# Reading an antibody interface on a bacterial monooxygenase

The starting design is an antibody Fv whose heavy-chain loops rest against its target, a bacterial antibiotic biosynthesis monooxygenase.

Target sequence: MIGCGLLIRVHARPGREHDVEGFLREGCALVEDEVGTAAWIALRVNCTTFGAFVAFAAEEDRRAHLMGRLTTALLDRSDELFVRPPTIERVDVLGAKLPEAGKRLSHLGDLGY

Starting design: VH: QVQLQESGPGLVKPSETLSLTCTVSGFSVSFSRVHWVRQAPGKGLEWLGVISLLGVTKYNTPFTSRLTISVDTSKNQFSLKLSSVTAADTAVYYCARERQGALDHWGQGTLVTVSS VL: EIVLTQSPDFQSVTPKEKVTITCRASQSVSDSLHWYQQKPDQSPKLLIKHASTLASGIPSRFSGSGSGTDFTLTINSLEAEDAATYYCQQNNGATATFGQGTKLEIK

Backbone model:
């Protein structure tokens, strides 16, 4: 069950837009081992503005993510890729509709509520 | 230029709270990961804890009950408080910035002596 | 908890010779092992990150190797200014740990 999340917004430096996009695409691999990270959704808002929504079941999972490999990578490349530090906001999730993790045995429409 | 500088009282009485600040420049305090490390005279480096994005902290196990690390973004400062100190807490205290998992910039260190 | 054990604790060495310092982790840290140099009365300075990558401004006589649990810092052709204490450090994103240190002195 998704209870909380992070909203991430970044603004690419001129000439680094494709690098920012590539970084966000690779972000899934960096969170793959994070059991408590339920979703990673990388976003292009426009040609220079990108973001991500990261979802968690509980605050302890969000805290672990903020210590994790993706956050480390974001810290490491911020000066190179972004015109200013990313904005990161804690959010409460008011509702979510996601497919069941992995493949359901009988139906995608019947997602183990 | 990335810089970190520790400051605080040089002398603290036993049972009181040790309180230090780390003033930084050249990187964003609100988007950073900073560690505290100490070194008792003649001894090795001892990791105390880390503060990451959104003020999330993790402490070395022996210190979890006594240690608080925090950030004040308006002052570009990180803070360390260690309660109930004894002579064993006499050390040079460092703050250091993490990049790529390594501590790439360190402060000069500040000596804190715990004595009656 | 991950324990890092360095060897030797202390070594007296002759200039221009090769020096090897080891660090053994109690469990695998992959390549997340870093080396620091601390000269007397100074702050530690990063030498090697991720087992083998030289930090900016560090002379090429320093090198690192290893992965998993066994790591080595090598100083090829020791210089007098390399007299210092050397520490390994792991950082697994949750905690960090230092080895006990290796003190090098010049004969």
């Amino acid at each position: 069950m998704i209870g909380c999340g992070l909203l991430i917004r970044v603004h690419a430096r001129p000439g680094r837009e494709h690098d920012v996009e590539g970084f966000l695409r690779e972000g899934c691999a960096l969170v793959e081992d994070e059991v408590g990270t339920a979703a990673w959704i990388a976003l292009r808002v426009n040609c220079t503005t990108f973001g991500a929504f990261v979802a968690f079941a509980a605050e302890e999972d969000r805290r672990a993510h903020l210590m994790g490999r993706l956050t480390t990578a974001l810290l490491d490349r911020s000066d190179e890729l972004f015109v200013r530090p990313p904005t990161i906001e804690r959010v409460d999730v008011l509702g979510a509709k996601l497919p069941e993790a992995g493949k359901r045995l009988s139906h995608l429409g019947d997602l183990g509520y | 230029q990335v810089q970190l500088q520790e400051s605080g009282p040089g002398l603290v009485k036993p049972s009181e709270t040790l309180s230090l600040t780390c003033t930084v420049s050249g990187f964003s305090v609100s988007f950073s990961r900073v560690h505290w490390v100490r070194q008792a005279p003649g001894k090795g480096l001892e990791w105390l804890g880390v503060i990451s994005l959104l003020g999330v902290t993790k402490y070395n196990t022996p210190f979890t009950s006594r240690l608080t690390i925090s950030v004040d973004t308006s002052k570009n400062q990180f803070s360390l408080k260690l309660s109930s100190v004894t002579a064993a807490d006499t050390a040079v205290y460092y703050c250091a910035r993490e990049r790529q998992g390594a501590l790439d910039h360190w402060g000069q260190g500040t000596l804190v002596t715990v004595s009656s | 908890e991950i324990v890092l054990t360095q060897s030797p604790d202390f070594q007296s060495v002759t200039p221009k010779e090769k020096v090897t310092i080891t660090c053994r982790a109690s469990q695998s840290v992959s390549d997340s092992l870093h080396w620091y140099q601390q000269k007397p009365d100074q702050s530690p300075k990063l030498l090697i990150k991720h087992a083998s990558t030289l930090a900016s401004g560090i002379p090429s006589r320093f090198s690192g190797s290893g992965s998993g649990t066994d790591f080595t810092l090598t100083i090829n052709s020791l210089e007098a200014e390399d007299a210092a204490t050397y520490y390994c450090q792991q950082n697994n994103g949750a905690t960090a740990t230092f080895g006990q240190g290796t003190k090098l002195e010049i004969k």

Binder residues are marked HC (heavy chain) or LC (light chain) and numbered sequentially along each chain. HC F31, L53, L54 and V56 cover a largely hydrophobic surface that includes target L66, M67, L75 and I88. HC R33, S52 and Q100 add hydrogen bonds along the target's helical stretch. All structures and binding outcomes here are computed predictions, not measurements.

Each variant is built on the best design so far, the incumbent, and compared with it.

## HC S52Y and Q100K

HC S52 hydrogen-bonds to the target's L66 backbone and touches M67, while HC Q100 bonds through its backbone to target D76. Suppose both substitutions are present. Would we expect a poorer binder?

Prediction: Yes, a far poorer one.

HC K100 keeps the old contacts, but HC Y52 and R33 both lack the bond to target L66. Tyrosine's bulk may be responsible, though neither substitution is tested alone.

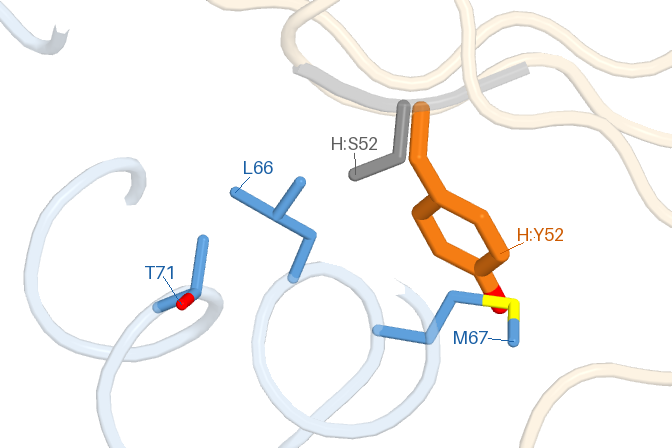
HC S52Y beside target L66, M67 and T71, with the old side chain gray, the new one orange and target residues blue. The close-ups each come from a single predicted structure, whose polar contacts are dashed; the text counts only contacts that most of the models share.

## HC R99K

HC R99 grazes target L75 and D76. Is the lysine variant predicted to bind worse than the incumbent?

Prediction: No, it is about equivalent, and the starting design stays.

HC K99 gains a hydrogen bond to the target's D76 backbone. With the charge unchanged, this peripheral bond seems to add little.

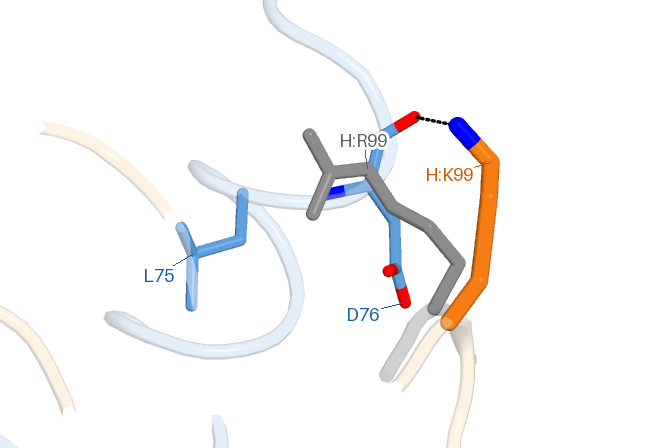
HC R99K beside target L75 and D76.

## HC V56L

HC V56 lies against target R63, L66 and M67. Does leucine weaken or strengthen predicted binding?

Prediction: It weakens it.

HC L56 loses target M67, and HC S52 loses its bond to target L66. The longer side chain probably nudges the loop out of place.

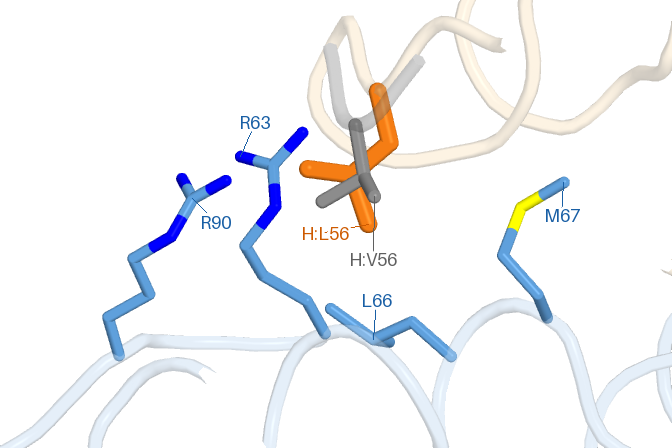
HC V56L with target R63, L66, M67 and R90.

## HC F31R

HC F31 nestles among target L74, L75, S78, P85, P86 and I88. Suppose arginine takes its place. Would the modelled binder be poorer?

Prediction: Yes, much poorer.

Arginine forms a hydrogen bond to target S78 and a salt bridge with D79, but abandons L74, L75, P86 and I88. Polar gains apparently cannot replace an aromatic ring covering a hydrophobic patch.

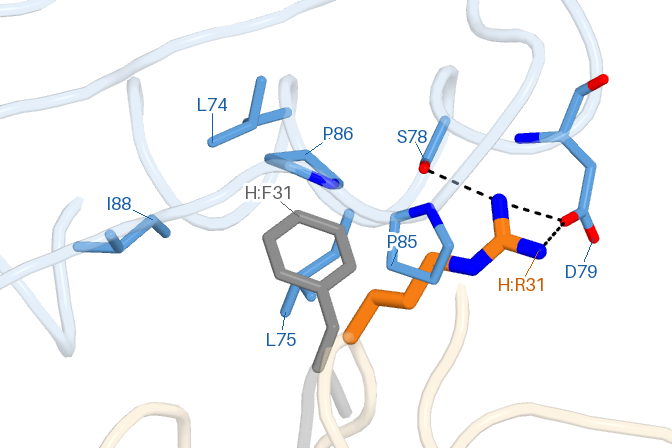
HC F31R with target L74, L75, S78, D79, P85, P86 and I88.

## HC F31N, V56Q, K58W and R99N

HC F31 covers that patch, HC V56 and K58 meet target M67, and HC R99 skims target D76. Is this combined variant expected to bind worse?

Prediction: Yes, far worse.

No reliable placement emerges. Making two hydrophobic contact residues polar is a plausible cause, but the four effects cannot be separated.

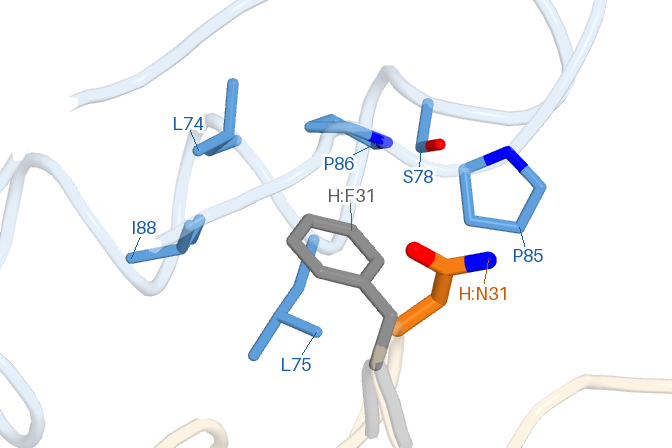
HC F31N, laid onto the earlier design's pose, near target L74, L75, P86 and I88.

## HC S28D and R99K

HC S28 touches target P85, and HC R99 brushes target L75 and D76. Does this pair weaken or strengthen computed binding?

Prediction: Neither; it holds about steady, and the incumbent stays.

Both new residues keep the old contacts, although HC F31 loses target I88. These edge positions appear tolerant.

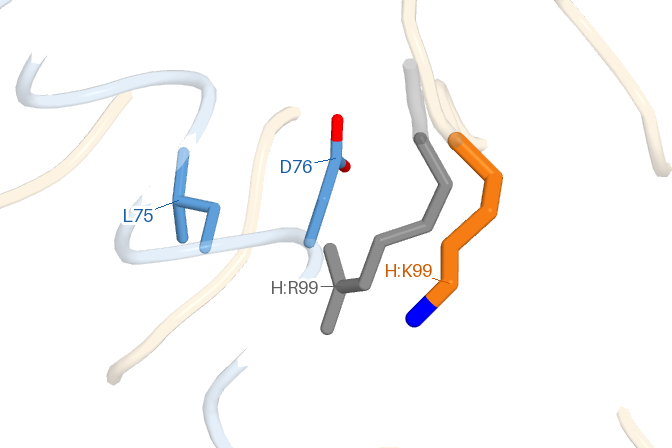
HC R99K near target L75 and D76.

## HC V50A and V56L

HC V50 just reaches target M67, which HC V56 contacts along with target R63 and L66. Suppose both valines are replaced. Would we expect poorer binding?

Prediction: Yes, far poorer.

The binder's position becomes uncertain. Leucine was already unfavorable alone, and shrinking HC V50 may remove further support from the loop.

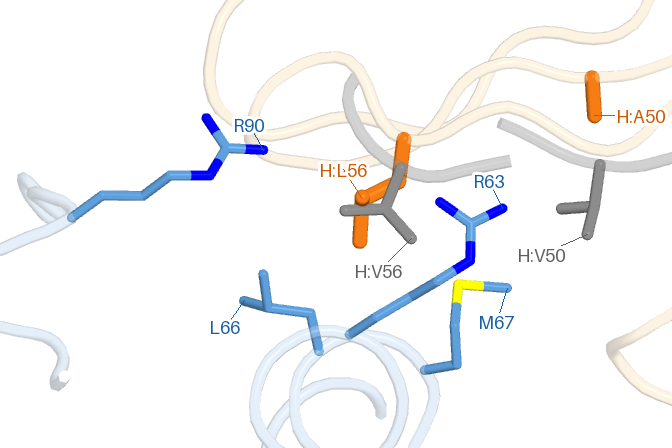
HC V56L and V50A with target R63, L66, M67 and R90.

## HC G101Y

HC G101 has no consistent contact with the target. Is the tyrosine variant predicted to bind worse than the incumbent?

Prediction: No, it is better, and it becomes the incumbent.

HC Y101 rests on target T72 and hydrogen-bonds to it. This foothold seems to outweigh the contacts lost between HC S28 and target P85, and between HC V56 and target M67.

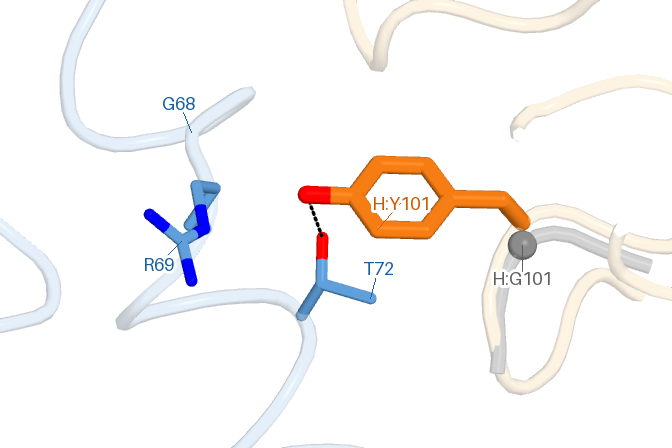
HC G101Y beside target G68, R69 and T72.

## HC R33Q

HC R33 hydrogen-bonds to target T72 and the L66 backbone while lying against M67 and L75. Does glutamine weaken or strengthen modelled binding?

Prediction: It weakens it greatly.

The complex is too uncertain to read contacts from. In this incumbent, arginine's reach may be needed to anchor the binder.

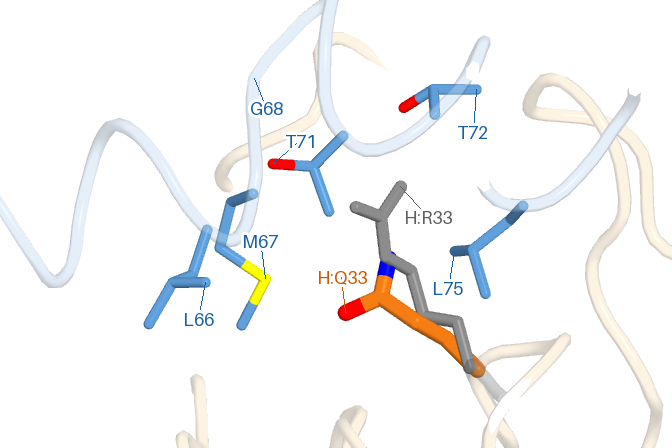
HC R33Q, laid onto the earlier design's pose, near target L66, M67, T72 and L75.

## HC S52D

HC S52 touches target M67 and bonds to the L66 backbone. Suppose aspartate sits here. Would the predicted binder be poorer?

Prediction: Yes, much poorer.

No dependable pose results. A negative charge would probably sit badly so close to a backbone carbonyl and a methionine.

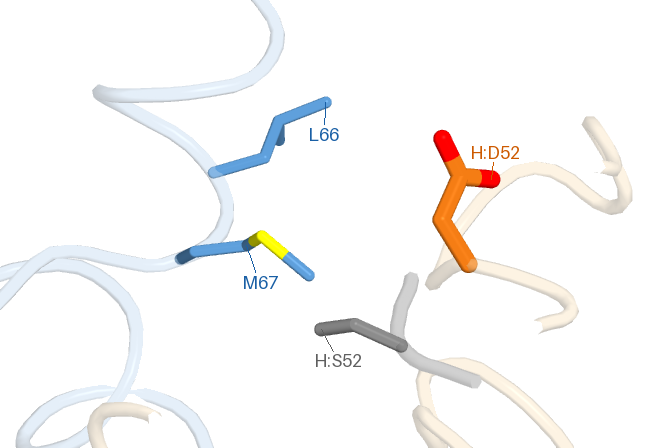
HC S52D beside target L66 and M67.

## HC L54V

HC L54 leans on target L66 and R90, and its backbone bonds to the latter. Is the valine variant expected to bind worse?

Prediction: Yes, far worse.

The new contacts cannot be established. Valine is shorter and branches nearer the backbone, so it may fail to fill leucine's space.

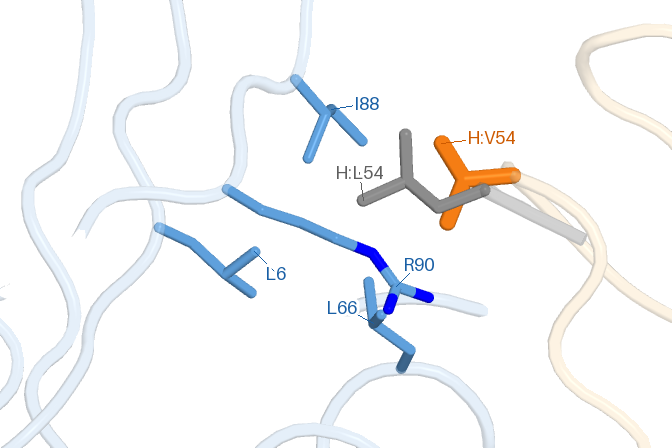
HC L54V with target L6, L66, I88 and R90.

## HC T57L and Y101E

In the incumbent, the HC T57 backbone bonds to target R63, and HC Y101 engages target T72. Do these substitutions weaken or strengthen predicted binding?

Prediction: They weaken it sharply.

The binder finds no convincing position. Losing the useful tyrosine probably contributes, but HC T57L may also do harm.

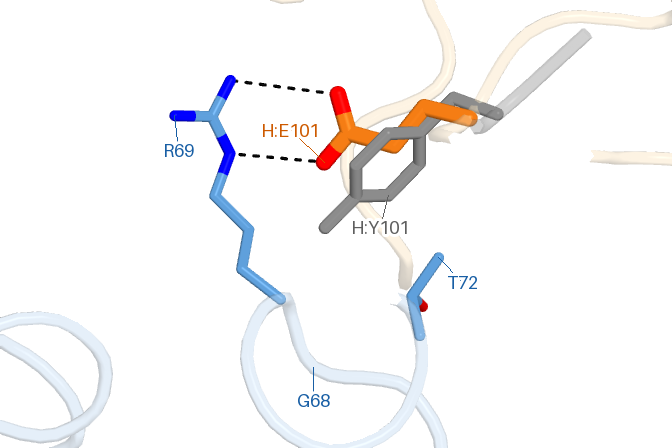
HC Y101E beside target G68, R69 and T72.

## HC R33M and LC A94G

HC R33 bonds to target L66 and T72, whereas LC A94 makes no lasting target contact. Suppose both change. Would we expect a poorer binder?

Prediction: Yes, a far poorer one.

The pose is unresolved. Methionine cannot donate arginine's hydrogen bonds, a likely cost, although glycine might also loosen the LC loop.

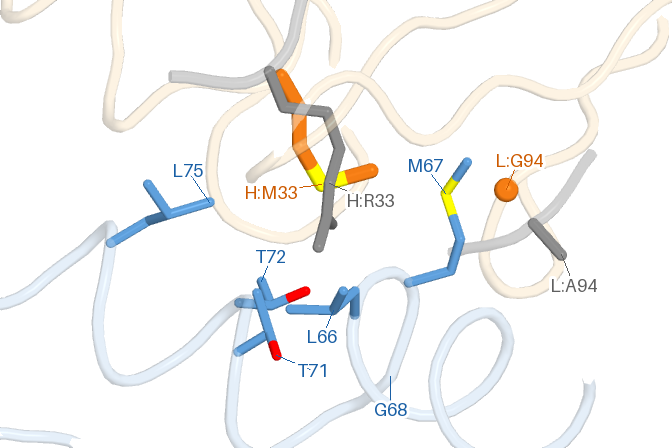
HC R33M and LC A94G with target L66, M67, T72 and L75.

## HC R33V

Besides its hydrogen bonds, HC R33 lies across target M67 and L75. Is a variant with hydrophobic valine here predicted to bind worse?

Prediction: Yes, much worse.

Valine only grazes target L75. HC V56 regains target M67, but HC V50 loses it and HC L53 loses target L75. This incumbent seems to depend on arginine's length and bonding.

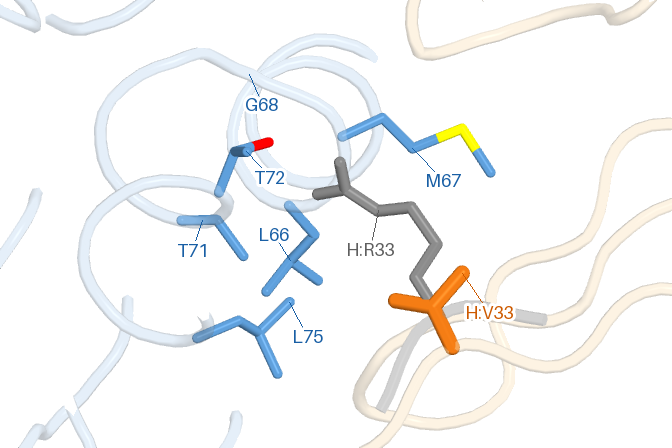
HC R33V with target L66, M67, T72 and L75.

## HC S52A and LC G93N

HC S52 bonds to target L66 and touches M67, which LC G93 scarcely reaches. Does this pair weaken or strengthen computed binding?

Prediction: Neither; it is about level, and the pair is not kept.

HC A52 retains target M67, now also touched by HC V56 and LC A94, while LC N93 finds no steady partner. Those gains may offset the losses, which include the hydrogen bonds from HC S52 and Y101.

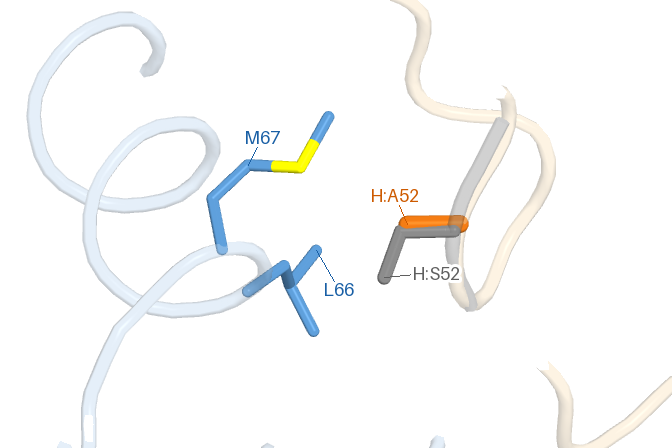
HC S52A beside target L66 and M67.

## HC S52G and E98Q

HC S52 still bonds to target L66, and HC E98 lightly touches target T72. Suppose glycine and glutamine replace them. Would modelled binding be poorer?

Prediction: No, better, and both substitutions are carried forward.

HC G52 only brushes target M67, as HC Q98 does target T72. HC V56 gains target M67, HC V50 loses it, and HC L53 loses target T71. These contacts do not explain the improvement, and neither substitution can claim it alone.

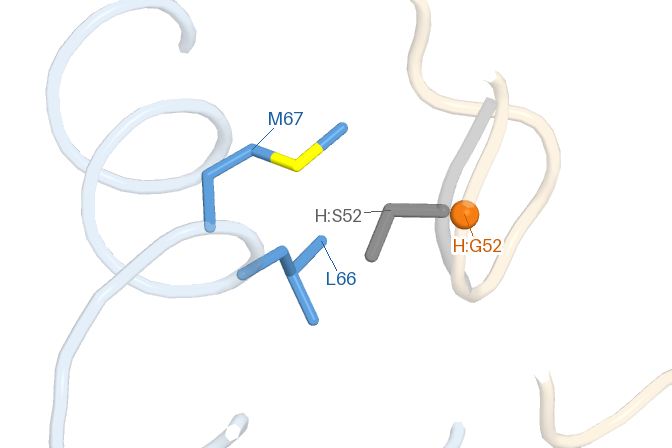
HC S52G beside target L66 and M67.

## HC V29P, R99K and Q100E with LC G93N

HC V29 has no regular target contact, HC R99 skims target L75 and D76, the HC Q100 backbone bonds to target D76, and LC G93 grazes target M67. Is this variant expected to bind worse?

Prediction: No, it is better, and all four substitutions enter the incumbent.

LC N93 now lies against target M67, hydrogen-bonding to its backbone and to T72. HC K99 bonds to the target's D76 backbone, and HC E100 keeps its backbone bond while settling against that residue. HC P29 makes no steady contact. The combination may matter, since HC R99K and LC G93N each appeared earlier in neutral variants.

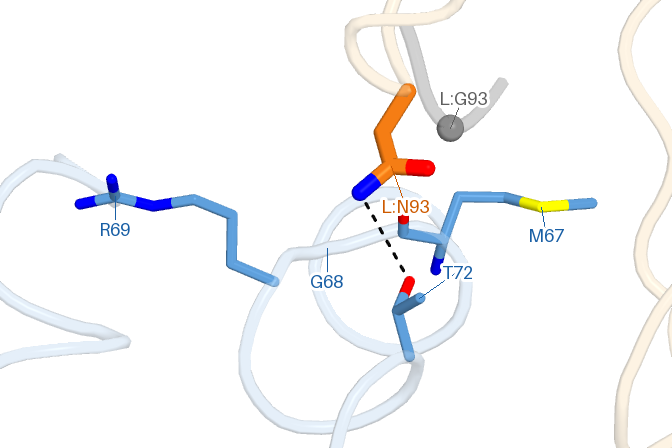
LC G93N with target M67, G68, R69 and T72.

## HC R33Q in the current incumbent

HC R33 bonds to target L66 and T72 and contacts M67 and L75. Does glutamine weaken or strengthen predicted binding here?

Prediction: Neither; it stays about the same, and arginine is retained.

HC Q33 keeps the target T72 bond and L75 contact but loses L66 and M67, while HC F31 gains target I88. The same substitution was very costly earlier, so the intervening changes seem to reduce reliance on arginine.

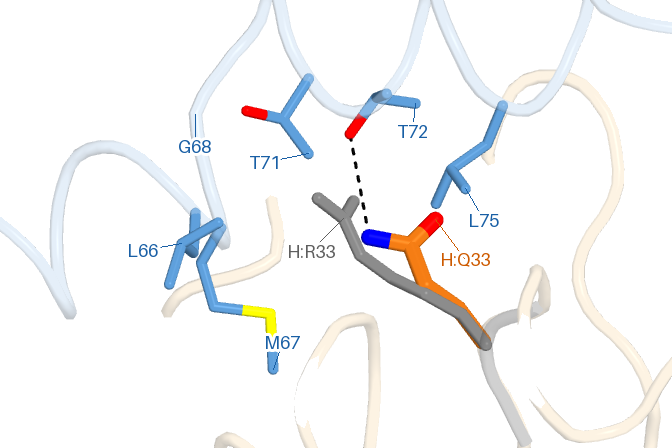
HC R33Q with target L66, M67, T72 and L75.

## What this target wants from a binder

The best design carries HC V29P, S52G, E98Q, R99K, Q100E and G101Y, plus LC G93N. It is predicted to bind far better than the start, with a confidently modelled interface.

Final design: VH: QVQLQESGPGLVKPSETLSLTCTVSGFSPSFSRVHWVRQAPGKGLEWLGVIGLLGVTKYNTPFTSRLTISVDTSKNQFSLKLSSVTAADTAVYYCARQKEYALDHWGQGTLVTVSS VL: EIVLTQSPDFQSVTPKEKVTITCRASQSVSDSLHWYQQKPDQSPKLLIKHASTLASGIPSRFSGSGSGTDFTLTINSLEAEDAATYYCQQNNNATATFGQGTKLEIK

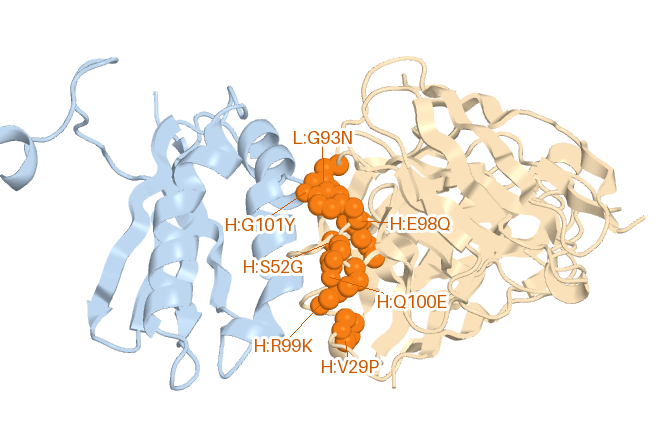
The whole final complex, with the target pale blue, the binder pale orange and side chains that differ from the start as orange spheres.

The predictions favor well-fitted hydrophobic side chains: aromatic HC F31 over target L74, L75 and P86, and HC L53, L54 and V56 around target L66. HC V50 and K58 flank target M67, and nearby HC position 52 does best small and uncharged.

They also favor several partners for target T72, with hydrogen bonds from HC R33 and LC N93 and an aromatic contact from HC Y101. At target D76, HC K99 and E100 make bonds involving backbone atoms, with no clear demand for a particular charge.

The predictions argue against polar replacements for HC F31, bulk or negative charge at HC position 52, and even modest size changes such as HC L54V or V56L. HC R33 is safest kept, since glutamine is tolerated only once the surrounding interface has changed.